# A nanobody on the helices of a bacterial hemerythrin domain

The surface we are looking at is a mostly helical face of a bacterial hemerythrin domain-containing protein. Small and hydrophobic side chains lie among charged ones, and a nanobody covers them with its loops and part of its framework.

Here is the target: MDHPASEAKVVEVKRVTRLHCLTSDHHHALVLSRRIREVAARGRLDSALCADATRRYETELSPHFAVEEDELLPALRGGGRQDLVDRTLGEHAAIRASLAEAEAGDLRALEQFGVLLEAHVRFEEGELFPACEAIVGDEVLARVAHRAPKGKAPRY

And here is the starting nanobody: QVQLVESGGGLVQPGGSLRLSCVDSRSISDLDNLNWYRQAPGKERELVAALYLSRYTYYADSVKGRFTISRDNAKNTVYLQMRDLKPEDTAVYYCNLYDPDRGSDTPWGQGTQVTVSS

The predicted pose of the binder on its target:
Amino acid sequence: MDHPASEAKVVEVKRVTRLHCLTSDHHHALVLSRRIREVAARGRLDSALCADATRRYETELSPHFAVEEDELLPALRGGGRQDLVDRTLGEHAAIRASLAEAEAGDLRALEQFGVLLEAHVRFEEGELFPACEAIVGDEVLARVAHRAPKGKAPRY
Amino acid sequence: QVQLVESGGGLVQPGGSLRLSCVDSRSISDLDNLNWYRQAPGKERELVAALYLSRYTYYADSVKGRFTISRDNAKNTVYLQMRDLKPEDTAVYYCNLYDPDRGSDTPWGQGTQVTVSS
């Protein structure tokens, strides 16, 4: 009889493999968010870090969110997980709003962007993507893999 | 473990108003993401409104302009003000927090029933 721990490890590896194009983006997002939060903790947020976050949003996060919103969320809605769809859209909206306020000069909002982004990545890896693996068909997953941005590691 | 208690539901006529409350015996942190969900009989639970970091709001399309989420830190309470209620709003309403340590929302409470009927 198999042990539960063995099945958990197999599921974790399988999940990473099937949506790895989007989880690769998550690594870059986590690095950015954690850097923002570290700098905020030292009281050193500045406009240069905000400009870097804006560039990373435009080149990496915005296309990543678009792939999720265009491909994954409609399939989840059709598969009966409206709760995950609504939460994803709400968290995307909060991330966009916090960055827009930071760009307007409110550097406290840049810290909030970092907090929201990290929590959102954890939600996607812990809840959203496992549900997608279970519900979303192979054709949709293939389109996601084709469309997903191929981000570069940030330099810090 | 956070324990959230919902209240303020009741029977109202279409077009009426209710204010739901969500109270925690412990302090609700400004860093928490607070959610109101609802579930009608035979339907899936859906997110109705959320308040992120006590600042950023989200509303489902079906309730935009009619529902308002707010917070009173002095009373450690989150509110859902519902106006212009419709029969489609009939459901049990639940609040919860996103728990970053668990990577999931906190356990569901008993909820509070809202019934909109003529």
């Amino acid at each position: 009889m198999d042990h539960p721990a063995s099945e958990a490890k197999v599921v974790e590896v399988k999940r990473v493999t099937r949506l790895h194009c989007l989880t690769s983006d998550h690594h870059h997002a986590l690095v950015l968010s954690r850097r923002i939060r570290e700098v905020a903790a030292r009281g050193r947020l500045d406009s240069a870090l905000c400009a870097d976050a804006t560039r990373r949003y435009e080149t990496e996060l915005s296309p990543h969110f678009a792939v999720e919103e265009d491909e994954l969320l409609p399939a989840l809605r059709g598969g009966g997980r409206q709760d995950l769809v609504d939460r994803t859209l709400g968290e995307h909206a909060a991330i966009r709003a916090s960055l827009a306020e930071a760009e307007a000069g409110d550097l406290r909002a840049l810290e909030q962007f970092g907090v929201l982004l990290e929590a959102h990545v954890r939600f996607e890896e812990g809840e959203l993507f496992p549900a997608c693996e279970a519900i979303v068909g192979d054709e949709v997953l293939a389109r996601v893999a084709h469309r997903a941005p191929k981000g570069k590691a940030p330099r810090y | 473990q956070v324990q959230l208690v919902e209240s303020g539901g009741g029977l109202v006529q279409p077009g009426g108003s209710l204010r739901l409350s969500c109270v925690d015996s412990r302090s609700i942190s400004d860093l928490d993401n607070l959610n109101w969900y609802r579930q009608a009989p035979g339907k899936e639970r859906e997110l109705v409104a959320a308040l992120y970091l006590s600042r950023y709001t989200y509303y489902a399309d079906s309730v935009k302009g009619r529902f308002t989420i707010s917070r009173d830190n002095a009373k450690n309470t989150v509110y859902l003000q519902m106006r212009d209620l419709k029969p489609e709003d009939t459901a049990v309403y639940y609040c919860n927090l996103y728990d970053p340590d668990r990577g999931s929302d906190t356990p569901w409470g008993q909820g509070t029933q809202v019934t909109v009927s003529s």

Numbering runs straight along each chain, with no antibody scheme. Every structure and outcome here is computed, and none is measured at the bench. Each mutant makes one replacement in the current lead, our best design so far.

## Y to I at position 56

The binder's Y56, in CDR2, lies against target A94, A97, S98, E101, Q112 and L116, hydrogen bonding to E101 and Q112. Let's talk about isoleucine here. It is predicted to hurt binding badly. No reliable pose emerges, perhaps because a short, branched side chain cannot cover the same patch. We keep tyrosine.

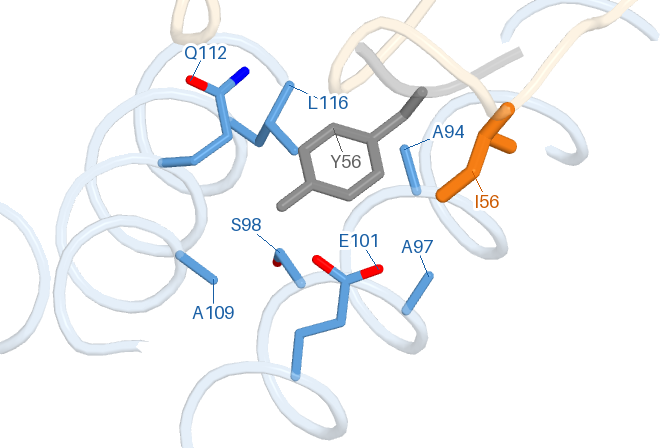
Y to I at position 56, with the old side chain gray, the new one orange, and target residues, including A94, E101 and L116, blue. Throughout, dashed lines are the polar contacts of just the one model drawn; some don't hold up in repeat predictions, and the text doesn't count them.

## Y to W at position 52

Nearby, the binder's Y52 rests on target G90, E91, A94 and L116. With tryptophan in place, the binder is predicted to underperform the current lead. Its placement becomes uncertain. Glycine and alanine let a ring come close to the helix, and the double ring may be too bulky there. Tyrosine stays.

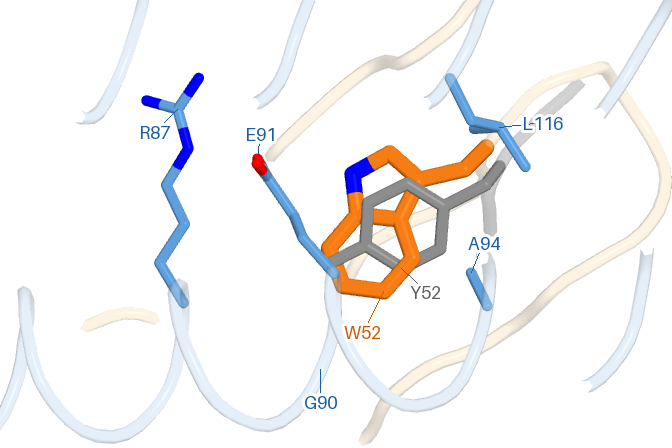
Y to W at position 52, near target G90, E91, A94 and L116.

## P to V at position 100

In CDR3, the binder's P100 makes a backbone hydrogen bond to target R122. Judged against the current lead, the valine mutant's predicted hold is firmer. Valine trades that bond for contact with target V115, while binder L47, Y58 and Y98 gain contacts with target R87, D86 and A119, respectively. Removing proline's constraint may let the loop settle better. We carry V100 forward.

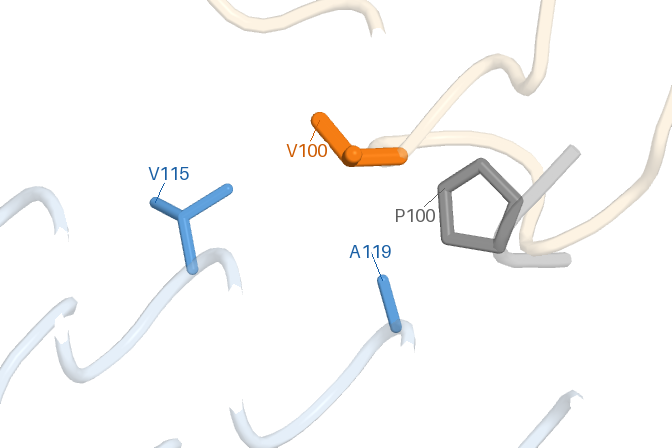
P to V at position 100, near target V115 and A119, with the old binder laid onto the new pose.

## D to Y at position 101

The binder's D101 now forms a salt bridge with target R37. What does tyrosine do? It leaves predicted binding about the same. The ring leans on R37, while contacts with target D83, R87 and A119 disappear elsewhere. The charge pair seems dispensable, but we gain nothing and keep aspartate.

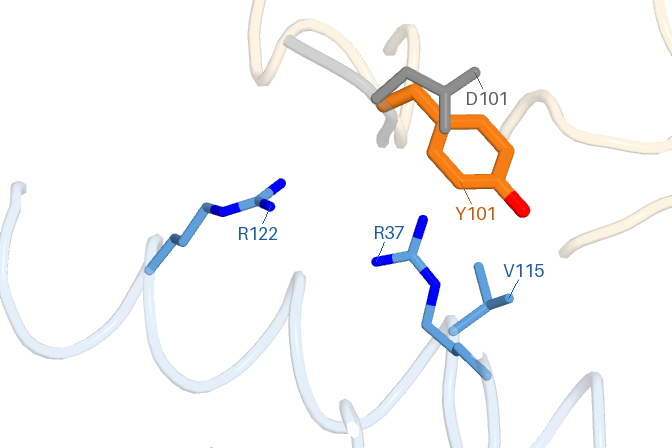
D to Y at position 101, with target R37, V115 and R122.

## L to I at position 53

The binder's L53, in CDR2, nestles against target Q112, V115 and L116. With isoleucine in place, the binder is predicted to fall far behind the current lead. No dependable pose appears. These side chains are isomers that branch at different points, so shape probably matters beyond hydrophobicity. Leucine stays.

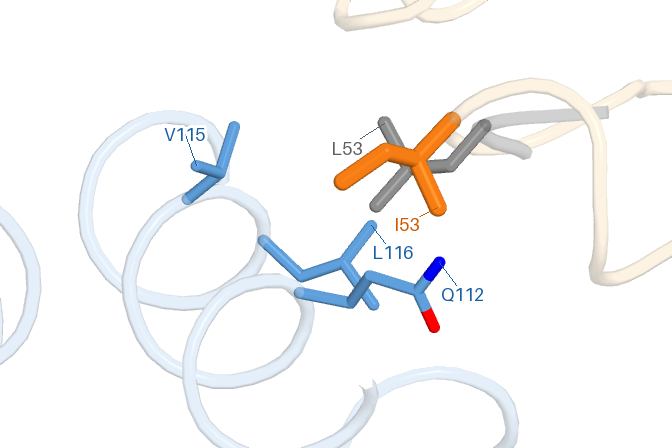
L to I at position 53, beside target Q112, V115 and L116.

## N to F at position 33

In CDR1, the binder's N33 only grazes target L116 and A119. Against the current lead, the phenylalanine mutant's modelled grip is firmer. The ring sits properly on both, although binder Y37 and L47 lose touch with target D83 and R87. A larger, nonpolar side chain probably suits this hydrophobic spot better than an amide. F33 joins the lead.

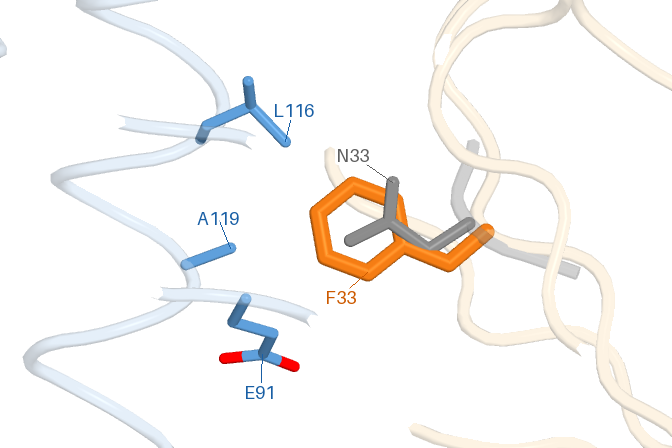
N to F at position 33, facing target E91, L116 and A119.

## Y to V at position 56

Back to the binder's Y56, spanning the patch from target A94 to L116. Consider valine. It is expected to weaken binding severely. We get no convincing pose, and valine probably leaves much of the ring's space empty. We discard it.

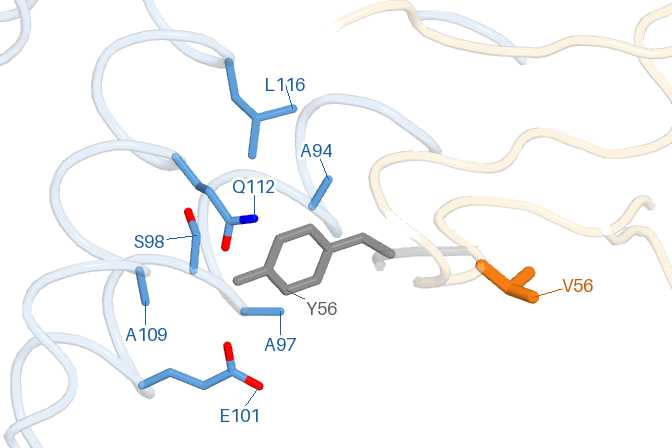
Y to V at position 56, near target A94, A97 and L116, with the mutant laid onto the earlier pose.

## Y to D at position 58

The binder's Y58, in CDR2, touches target D86 and G90 and hydrogen bonds to D86. With aspartate in place, the binder is predicted to do far worse than the current lead. The complex has no trustworthy arrangement. Losing the ring is a likely cause, and a negative charge near D86 may add to it. Tyrosine remains.

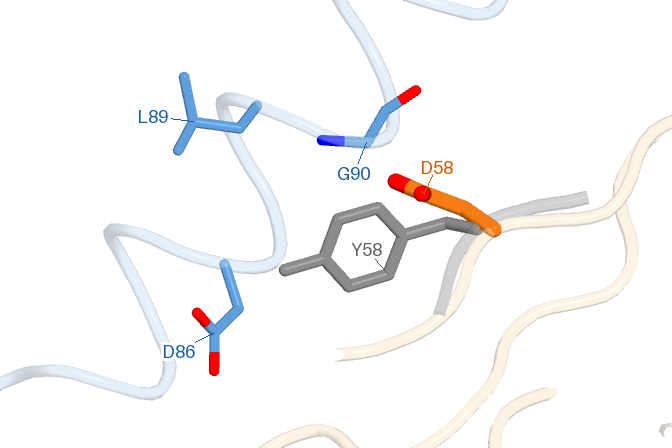
Y to D at position 58, near target D86, L89 and G90, with the mutant laid onto the earlier pose.

## R to F at position 55

The binder's R55, in CDR2, forms salt bridges with target E101 and D106, though it also sits near the positive R108. Compared with the current lead, the phenylalanine mutant's computed hold is looser. The ring meets target A97, S98, E101 and Q112, while binder Y56 loses S98 and E101 and picks up A93. The new packing apparently cannot repay the lost salt bridges and the disturbed neighbor. We keep arginine.

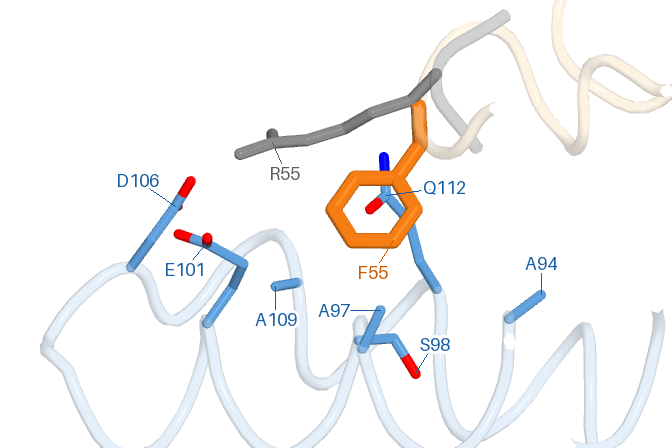
R to F at position 55, with target A97, S98, E101, D106 and Q112.

## Y to I at position 56, alongside F33 and V100

The binder's Y56 still covers its patch and bonds to target E101 and Q112. Let's revisit isoleucine in this newer background. It sharply reduces predicted binding. This time we have a pose: I56 reaches only target A94, and binder D101 loses its bridge to target R37. That supports poor coverage as the problem. The lead stands.

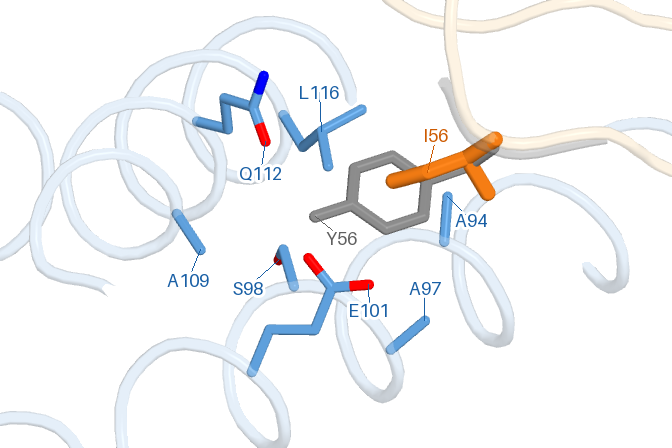
Y to I at position 56, with target A94, A97, S98 and L116.

## R to L at position 102

The binder's R102, in CDR3, has no lasting contact with the target. With leucine in place, the binder is predicted to roughly match the current lead. Leucine finds no steady partner either, which probably explains the indifference, although binder Y58 loses contact with target D86. Arginine stays.

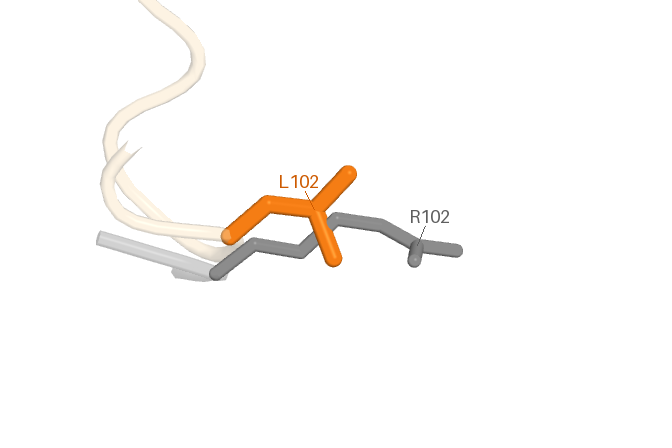
R to L at position 102, with no target residue close enough to draw.

## Y to F at position 56

The binder's Y56 lays its ring across the patch and hydrogen bonds to target E101 and Q112. Phenylalanine lacks its hydroxyl. Judged against the current lead, this mutant's predicted hold is firmer.

F56 gives up both bonds and the E101 contact, yet keeps target A94, A97, S98, Q112 and L116. Elsewhere, binder E44 gains packing on target Q82 and a hydrogen bond to its backbone, binder Y98 regains target R87, and binder E46 no longer sits near the like-charged target D86. Binder Y58 and D101 lose their packing on D86 and bridge to R37, respectively. The ring seems to be what matters, and dropping the hydroxyl may let the interface reseat. We adopt F56.

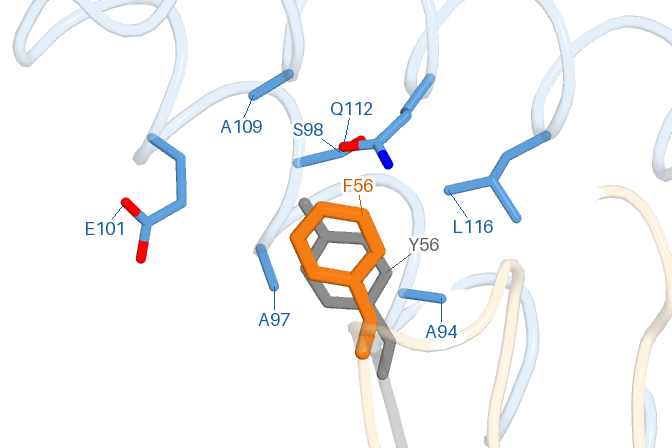
Y to F at position 56, among target A94, A97, S98, E101, Q112 and L116.

## L to W at position 53

We return to the binder's L53, against target Q112, V115 and L116. Take tryptophan. It is predicted to damage binding greatly. No reliable pose forms. Since both an isomer and a much larger ring fare poorly, this site seems to fit leucine closely, and we keep it.

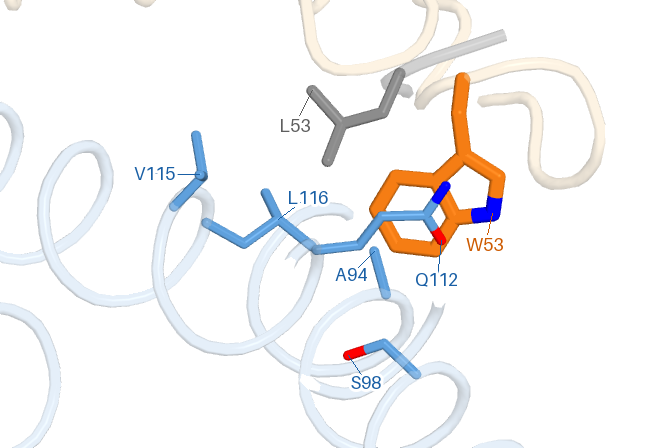
L to W at position 53, near target Q112, V115 and L116.

## F to H at position 56

The binder's F56 covers target A94, A97, S98, Q112 and L116. With histidine in place, the binder is expected to trail the current lead by a wide margin. Its position is unresolved. Histidine is aromatic, but probably too small and polar for this largely nonpolar patch. Phenylalanine stays.

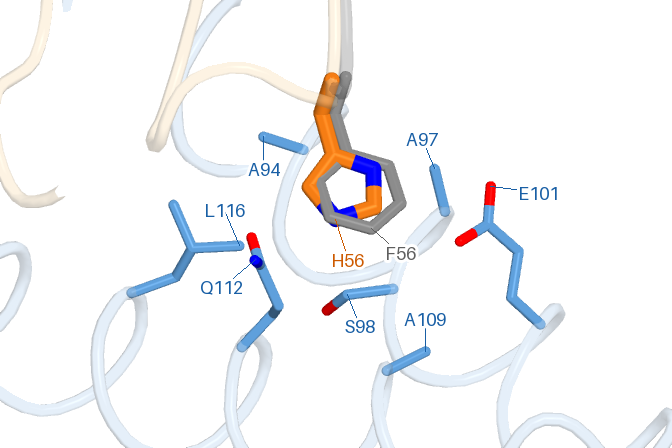
F to H at position 56, with target A94, A97, S98, Q112 and L116.

## Y to D at position 58, alongside F56

The binder's Y58 now rests on target L89 and G90. Against the current lead, the aspartate mutant's predicted grip is far looser. Again there is no credible pose. Tyrosine no longer bonds to target D86 in this lead, so lost ring packing looks like the common cause. We keep Y58.

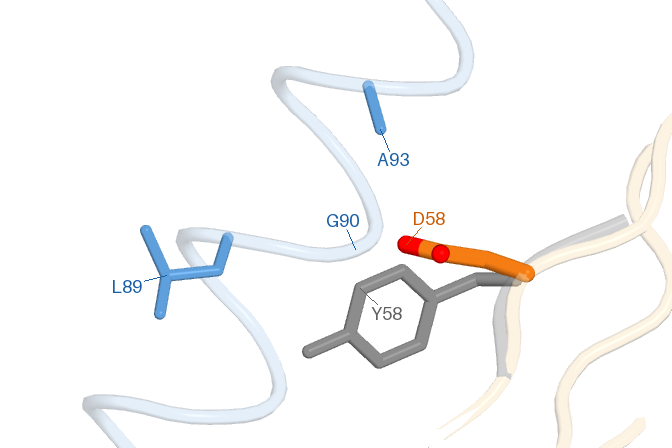
Y to D at position 58, near target L89, G90 and A93, with the mutant laid onto the earlier pose.

## Y to N at position 58

Let's stay with that tyrosine on target L89 and G90 and try asparagine, aspartate's neutral counterpart. It hurts predicted binding badly. N58 touches G90 and hydrogen bonds to the backbone of target D86, but the binder shifts. Its E44 loses target Q82, and its L47 loses a backbone hydrogen bond to D86. So charge alone is unlikely to explain aspartate's result. The ring stays.

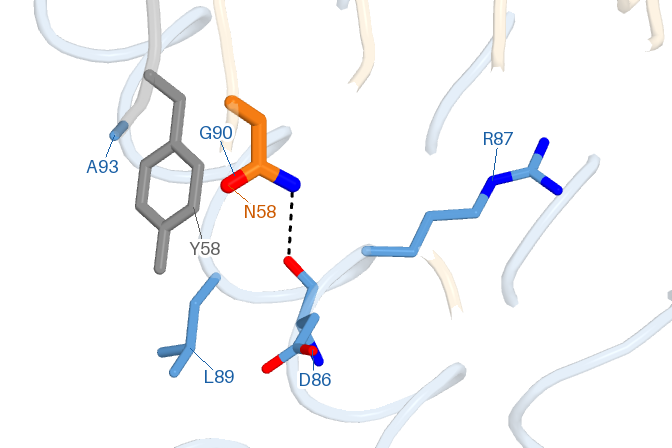
Y to N at position 58, with target D86, L89 and G90.

## F to T at position 56

Again we take the binder's F56, lying between target A94 and L116. With threonine in place, the binder is predicted to fall well short of the current lead. No pose is dependable. Threonine is short and branched like valine, and probably leaves the same gap. We retain phenylalanine.

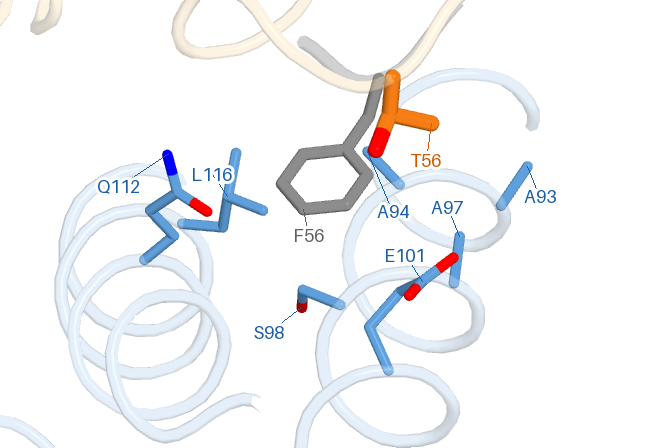
F to T at position 56, near target A94, A97 and L116, with the mutant laid onto the earlier pose.

## R to L at position 102, alongside F56

The binder's R102 still has no steady partner on the target. Judged against the current lead, the leucine mutant's modelled hold is about the same. Leucine also stays unengaged, so this side chain seems to contribute little. The lead is unchanged.

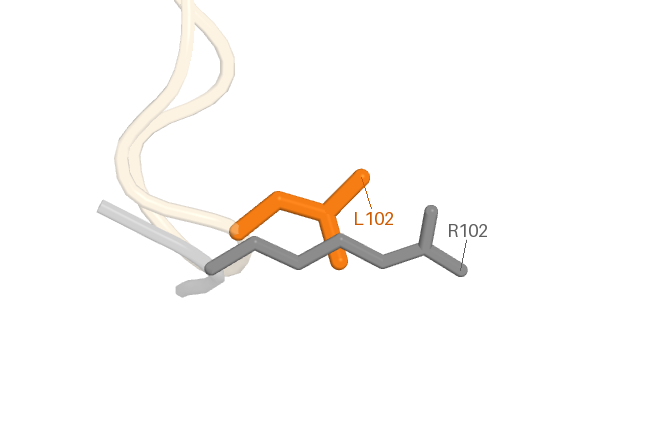
R to L at position 102, with no target residue near enough to show.

## What this target wants

Our best design combines P to V at position 100, N to F at position 33 and Y to F at position 56. It is predicted to bind far better than the start, with a confidently modelled interface.

Here is its sequence: QVQLVESGGGLVQPGGSLRLSCVDSRSISDLDFLNWYRQAPGKERELVAALYLSRFTYYADSVKGRFTISRDNAKNTVYLQMRDLKPEDTAVYYCNLYDVDRGSDTPWGQGTQVTVSS

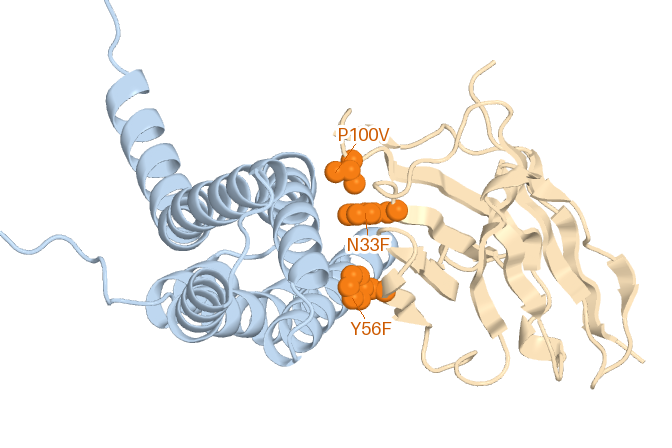
The final complex, with the target pale blue, the binder pale orange and the side chains that differ from the start as orange spheres.

The predictions favor well-fitted hydrophobic side chains around target L116, which binder F33, Y52, L53 and F56 all touch. Position 56 wants a large, flat ring, with phenylalanine ahead of tyrosine. Position 53 wants leucine's shape, position 33 benefits from phenylalanine, and tyrosines at 52 and 58 suit the helix around target G90. At the edge, binder R55 supplies a positive charge for target E101 and D106.

Valine is favored over proline at binder position 100, perhaps through loop shape, since it has no clear contact in the final model. Binder E44, L47 and Y98 extend the interface from target G80 to R87, though we have not varied them. The replacements tried at binder positions 101 and 102 make little difference.

The predictions argue against branched aliphatic or small polar side chains at binder position 56, small polar ones at 58, tryptophan at 52 or 53, isoleucine at 53, and trading the charge at 55 for a hydrophobic ring.